Client: An aspartate sits in a loop at this site, alongside further loops and helices. The target is an autophagy-related protein from a viral metagenome: MFSRSKSSKSSSASMTKEFKERVPLEERKQQSKNILTKYPTSVPIYIDSSSMSKVIDKPKFVIPDGFTIGQLMISIRMRMKMNPATALFIFIDNHLIPVTKVISSMYESHKDEDGFMYICCSEENTFG

The starting antibody Fv is: VH: QVQLKQSDAELVKPGASVKISCKASGYTSTSRGIHWVKQKPEQGLDWIGYIISKFDVIKYNEKFKDKVTLTADKSSSTASMHLNSLTSEDSAVYFCKRYINVIDYWGQGTTLTVSS VL: DILMTQSHKFMSTSVGDRVSITCKASQDINVYLAWYQQKPGRSPKVLIYSATNRHTGVPDRFTGSGSGTDFTLTISNVQSEDLTDYFCQQTHVYPLTFGVGTKLELK

Modelled complex:
């Protein structure tokens, strides 16, 4: 559950791309399966912070599936110790997601084939 | 619509075995499993275990691991709980339930009476 | 195993009152708690998930609060159909564990 970021190798590359290239699909599937079978109401989420001013140390999150996007954003802000004045925007499949959406409503349809739901963070609303 | 239909009530003798079934309809395949819960009058609820067909994973509460065997048949969307070596302590209402999209869907319950 | 304790097995109230049912976990379970209502002869019905979130279709007189180890279900403006059993369940780790329940009765 505790992991260290490897983003120091590629400052301009996606964290998601690096993770998928470094860890084979079957190993990623096993990682997400372990989370889903161990935690009764939590889902595996991967936070890609490569577009942020600093990189998150532990990009894999175990999140209550009843959280809203707004509650996830609070968790991300806390993990990254973000300045309250800094904007945070959440994207899934390149779409900005409303803060009132519940994680579970999106997980089954937006999870990757490896079982992680990949979420991109940005300080700007650039998809728009 | 998600529905869980359980098998009918059972009256059985001590030492026998019984199979309680739970047929799921509607939303039948998820990353979550079918859970089983025991409820005795005035003693509350005990979680028995789960089976996740998608992952071929079964997990038991330690309390029930020698009493219960969980199985699932994907073709009929049916989960089953087999209880062995029945005693009066096994008399209870047994529920199956499924957790989908933060919603718990419960079967109607199956009453098991073990009497001499 | 995480022990879930509801300190009152029975609570008396009147229609129109406000009542609070408590649940205490033996260790930190963050917000991983659900509240259930169960009427006699019926299956449990989820009221609150993730400690504070009302399930779809649950009247807003039901409010969940708390995190960590101390949790409360508050029913404002109690209705006659609310006079039944309530229990909590931790959803943090396996084995899943339940409180023994609190029966809400007419005073």
């Amino acid at each position: 559950m505790f992991s260290r970021s490897k983003s120091s190798k590629s400052s301009s590359a996606s964290m998601t791309k690096e993770f998928k290239e470094r860890v084979p699909l079957e190993e990623r599937k096993q990682q997400s399966k372990n989370i889903l079978t161990k935690y009764p109401t939590s889902v595996p989420i991967y936070i890609d912070s490569s577009s942020m001013s600093k990189v998150i140390d532990k990009p894999k999150f175990v999140i209550p599936d009843g959280f809203t996007i707004g509650q996830l954003m609070i968790s991300i802000r806390m993990r990254m110790k973000m300045n309250p004045a800094t904007a945070l925007f959440i994207f899934i499949d390149n779409h900005l997601i409303p803060v009132t959406k519940v994680i579970s409503s999106m997980y089954e349809s937006h999870k990757d084939e490896d079982g992680f739901m990949y979420i991109c963070c940005s300080e700007e609303n650039t998809f728009g | 619509q998600v529905q869980l239909k359980q098998s009918d009530a059972e009256l059985v003798k001590p030492g026998a075995s019984v199979k309680i079934s739970c047929k799921a309809s509607g939303y039948t395949s998820t990353s979550r499993g079918i859970h089983w819960v025991k409820q005795k009058p005035e003693q509350g609820l005990d979680w028995i275990g789960y089976i996740i067909s998608k992952f071929d994973v079964i997990k038991y509460n330690e309390k029930f691991k020698d009493k219960v065997t969980l199985t699932a048949d994907k073709s009929s969307s049916t989960a089953s709980m087999h209880l062995n070596s029945l005693t009066s302590e096994d008399s209870a209402v047994y529920f199956c339930k499924r957790y989908i999209n933060v919603i718990d869907y419960w079967g109607q319950g199956t009453t098991l009476t073990v009497s001499s | 195993d995480i022990l879930m304790t509801q300190s009152h097995k029975f609570m008396s109230t009147s229609v129109g009152d406000r009542v609070s049912i408590t649940c205490k976990a033996s260790q930190d379970i963050n917000v991983y708690l659900a509240w259930y209502q169960q009427k006699p002869g019926r299956s449990p019905k989820v009221l609150i998930y993730s400690a504070t979130n009302r399930h779809t279709g649950v009247p807003d007189r039901f409010t969940g609060s708390g995190s960590g180890t101390d949790f409360t279900l508050t029913i404002s403006n109690v209705q006659s159909e609310d006079l039944t059993d309530y229990f909590c369940q931790q959803t943090h780790v396996y084995p899943l564990t339940f409180g023994v329940g609190t029966k809400l009765e007419l005073k």

How do they meet?

Consultant: All structures and binding effects here come from computation, not experiment. Numbering is sequential along each chain; H: and L: mark the heavy and light chains, and target residues have no prefix.

That aspartate, Asp65, forms a salt bridge with H:Arg32 and a hydrogen bond with H:Tyr99. CDR-L3 covers Pro40 and Thr41, while CDR-H2 lies against the helix bearing Leu36.

Client: Does H:T30N + L:Y32W strengthen or weaken the complex?

Consultant: It greatly weakens the predicted complex. H:Thr30 only grazes Glu108, whereas L:Tyr32 in CDR-L1 hydrogen-bonds to Ser42 and rests on Pro64. Tryptophan may be too bulky there, but the variant cannot be placed reliably, and neither substitution is isolated.

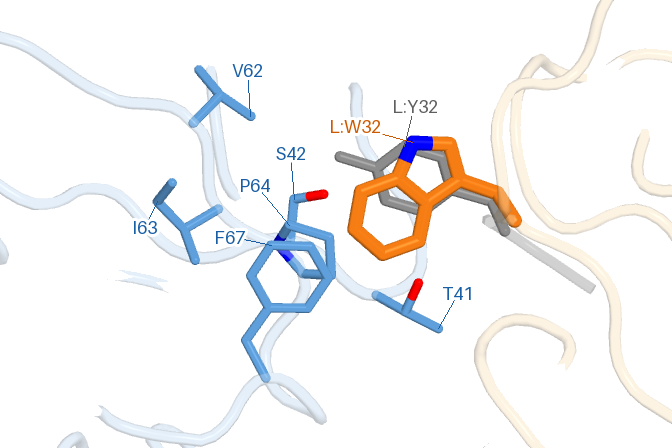
L:Y32W is overlaid on the earlier pose near Ser42 and Pro64, with the old side chain gray, the new one orange and target residues blue. Dashes in these pictures mark polar contacts in a single prediction; the discussion ignores those that don't recur across predictions.

Client: Does H:V57H + H:N101E reduce affinity?

Consultant: Yes, predicted affinity falls sharply. H:Val57 in CDR-H2 sits against Thr37, and H:Asn101 in CDR-H3 hydrogen-bonds to Ser104 and the Ser105 backbone. Either larger replacement might fit poorly, but the new arrangement is too uncertain to tell.

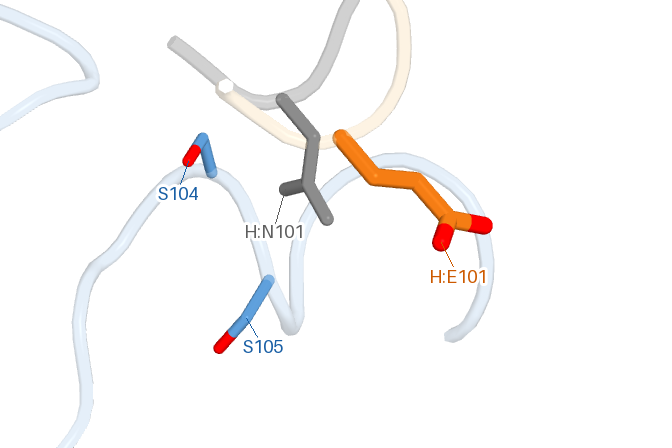
H:N101E is overlaid on the earlier pose beside Ser104 and Ser105.

Client: Tell me if H:Y27L + H:S31H compromises binding.

Consultant: It doesn't; predicted binding strengthens, and both CDR-H1 substitutions carry forward. H:His31 retains serine's Leu36 contact and a hydrogen bond to Glu108, and also reaches Tyr107. H:Leu27 gives up a glancing Glu108 contact. The histidine ring plausibly fills the space between helices better, though it is not tested alone.

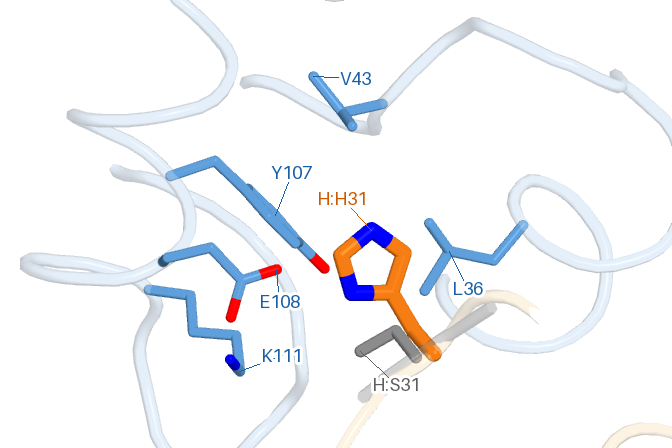
H:S31H is shown with Leu36, Tyr107 and Glu108.

Client: Could H:H31M + H:R32N boost binding?

Consultant: No, a large loss is predicted, with no dependable pose. Besides pairing with Asp65, H:Arg32 hydrogen-bonds to the backbones of Leu36, Tyr39, Pro40 and Ser42. Short, neutral asparagine probably cannot replace that network, and methionine cannot donate histidine's bond to Glu108.

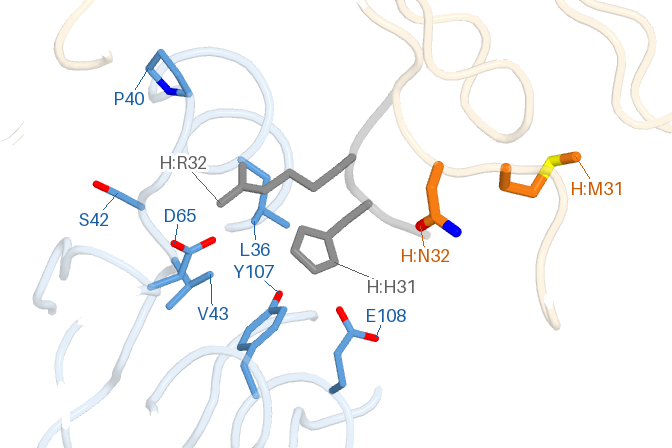
H:H31M + H:R32N is overlaid on the earlier pose near Leu36, Asp65 and Glu108.

Client: How would L:S50D change the interaction?

Consultant: It would greatly weaken the modelled interaction. L:Ser50 in CDR-L2 skims Gly66; aspartate finds no stable partner, and the binder sits differently. These contacts don't explain so large a loss.

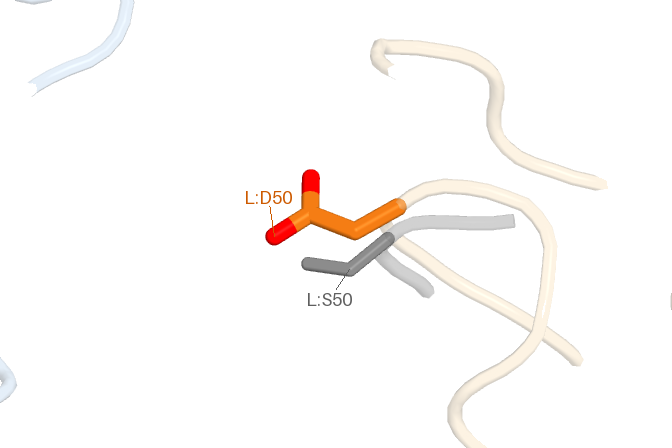
L:S50D is shown with the earlier binder overlaid on the new pose.

Client: Does H:N101R strengthen or weaken the complex?

Consultant: It weakens the computed complex severely. The Ser104 hydrogen bond disappears, and arginine bonds to Ser12 in a different pose. Its long side chain may not fit where asparagine does.

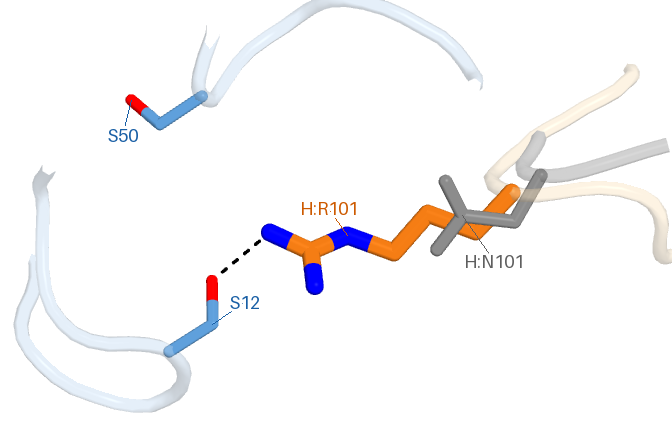
H:N101R appears with Ser12 and Ser50, the earlier binder overlaid on the new pose.

Client: Does H:N101T + L:Y49E reduce affinity?

Consultant: Yes, a steep drop is predicted. Threonine still bonds to Ser104 and now touches Asp65, while H:Tyr99 and H:Val102 lose their hold on that aspartate. Framework residue L:Tyr49 lies against Gly66, which glutamate hardly reaches. Disturbance around Asp65 may be the cost, through either substitution.

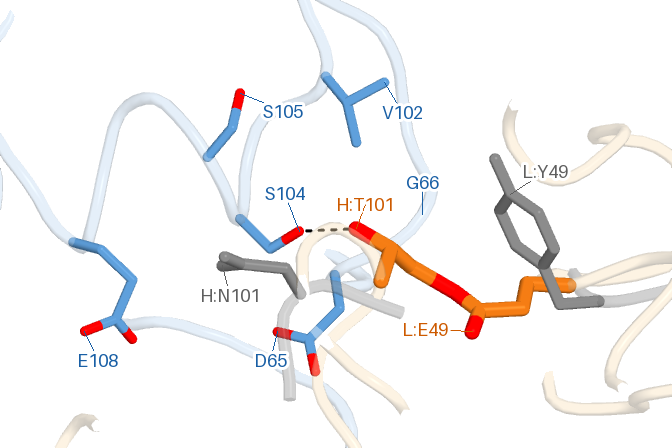
H:N101T + L:Y49E is shown with Asp65, Gly66 and Ser104.

Client: Tell me if L:N30E + L:Y32K compromises binding.

Consultant: It doesn't; computed binding improves, making this the best design so far. Position L:30 has no lasting contact either way, and lysine only brushes tyrosine's partners, Ser42 and Pro64. Light-chain contacts with Gly66 and Phe67 lapse, while H:Arg32 gains a hydrogen bond to Thr41 and the H:Phe55 backbone gains one to Lys33. Removing the ring may let the heavy chain settle better, but credit belongs to the pair.

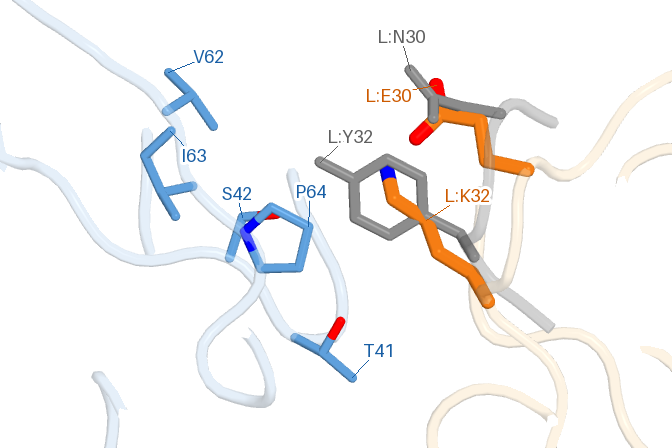
L:N30E + L:Y32K is shown with Ser42 and Pro64.

Client: Could H:Y99F boost affinity?

Consultant: No, expected affinity falls a long way. Phenylalanine still touches Asp65 but lacks the hydroxyl that bonds to it, and the Thr41 contact goes. H:Arg32 also loses bonds to the target backbone. The hydroxyl probably helps anchor CDR-H3.

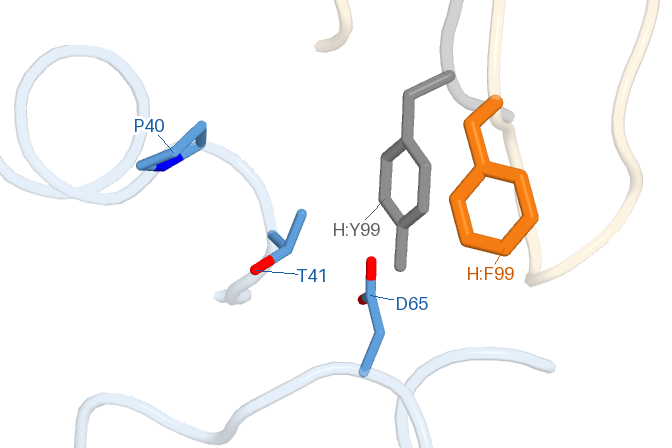
H:Y99F is shown with Pro40, Thr41 and Asp65.

Client: How would L:Y94P change the interaction?

Consultant: It would strengthen the predicted interaction, and it carries forward. This CDR-L3 proline keeps tyrosine's Pro40 contact but releases Lys38. H:Tyr50 now meets Pro40, and L:Val31 meets Pro64 and Phe67, suggesting that a compact ring allows closer packing. H:Arg32 loses the same backbone bonds as in the previous design, so that loss alone doesn't decide the outcome.

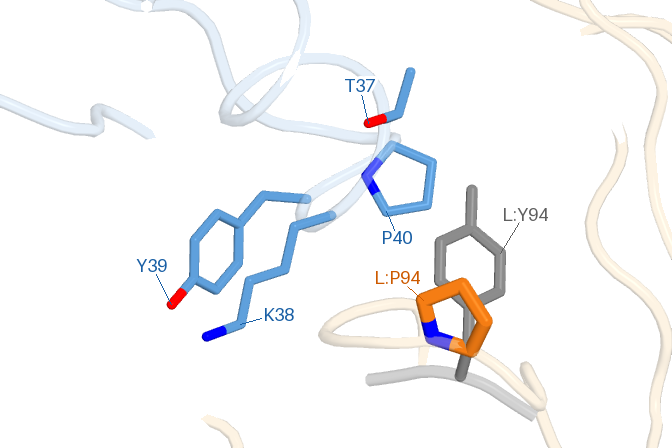
L:Y94P is shown with Lys38 and Pro40.

Client: Does H:N101L strengthen or weaken the complex?

Consultant: It greatly weakens the modelled complex. Asparagine bonds to Ser104 and Ser105 and leans on Glu108; leucine holds none of them, presumably because its side chain cannot hydrogen-bond. The bond from H:Tyr99 to Asp65 also breaks.

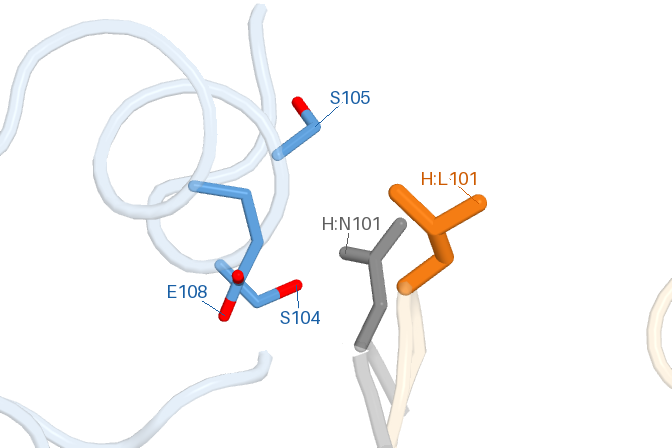
H:N101L is shown with Ser104, Ser105 and Glu108.

Client: Does H:T30S + L:E30N reduce affinity?

Consultant: No, predicted affinity stays about level, and neither is kept. Position H:30 remains unengaged, while L:30 grazes Pro64 and, as asparagine, Phe67. This reversal suggests that L:Y32K mattered more in the earlier pair.

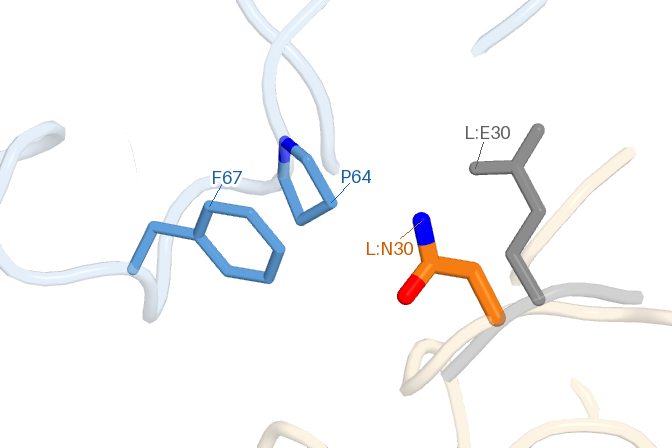
L:E30N is shown with Pro64 and Phe67.

Client: Tell me if H:T30S alone compromises binding.

Consultant: No, computed binding is essentially unchanged, so threonine stays. Neither side chain consistently reaches the target, and a lost hydrogen bond between L:Thr91 and Thr41 has little apparent cost.

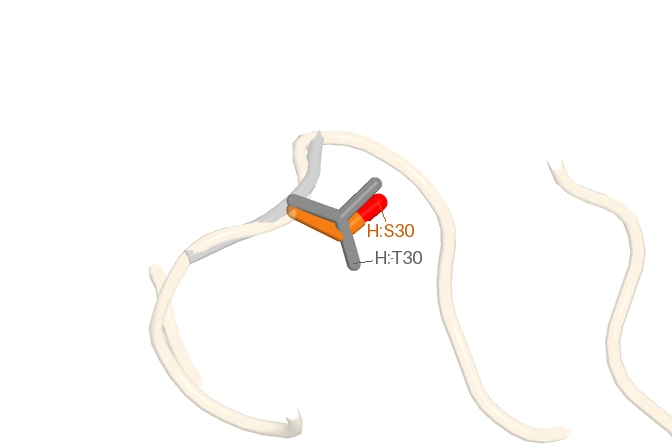
H:T30S is shown with no target residue close enough to draw.

Client: Could H:L27Y boost binding?

Consultant: No, binding is expected to stay about level, and leucine remains. The restored tyrosine merely brushes Glu108, which points to H:S31H as the source of that earlier gain.

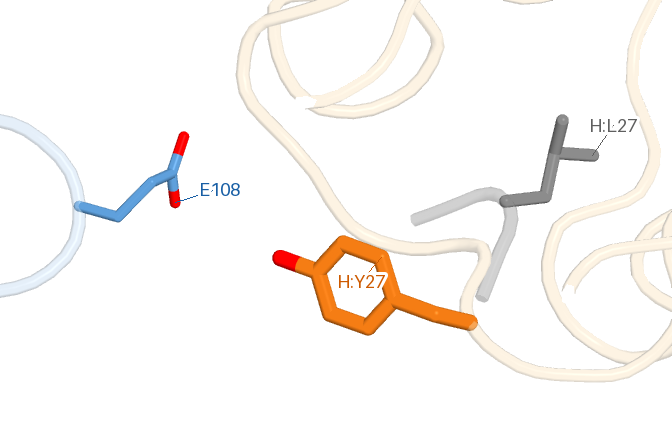
H:L27Y appears with Glu108, the earlier binder overlaid on the new pose.

Client: Which design is best overall?

Consultant: The one carrying H:Y27L + H:S31H + L:N30E + L:Y32K + L:Y94P, predicted to bind far better than the start, with a confidently modelled interface: VH: QVQLKQSDAELVKPGASVKISCKASGLTSTHRGIHWVKQKPEQGLDWIGYIISKFDVIKYNEKFKDKVTLTADKSSSTASMHLNSLTSEDSAVYFCKRYINVIDYWGQGTTLTVSS VL: DILMTQSHKFMSTSVGDRVSITCKASQDIEVKLAWYQQKPGRSPKVLIYSATNRHTGVPDRFTGSGSGTDFTLTISNVQSEDLTDYFCQQTHVPPLTFGVGTKLELK

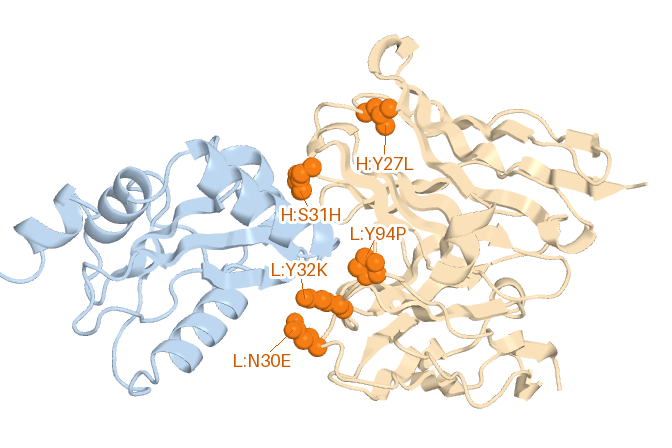
The final complex shows the target in pale blue, the binder in pale orange and substituted side chains as orange spheres.

Client: What does this target want from a binder?

Consultant: The predictions favor meeting Asp65 with arginine at H:32 and tyrosine's hydroxyl at H:99, and meeting Ser104 and Ser105 with asparagine's small amide at H:101. They also favor histidine at H:31 against Leu36 and Tyr107, compact proline at L:94 against Pro40, and probably flexible lysine at L:32, which reaches Ser42 and Pro64 in the final model. Positions H:27, H:30 and L:30 tolerate some variation.

They argue against removing the H:Tyr99 hydroxyl, placing arginine or leucine at H:101, or putting aspartate at L:50. Shortening H:Arg32, enlarging L:32, glutamate at L:49, and glutamate or threonine at H:101 also look risky, though that evidence comes only from paired substitutions.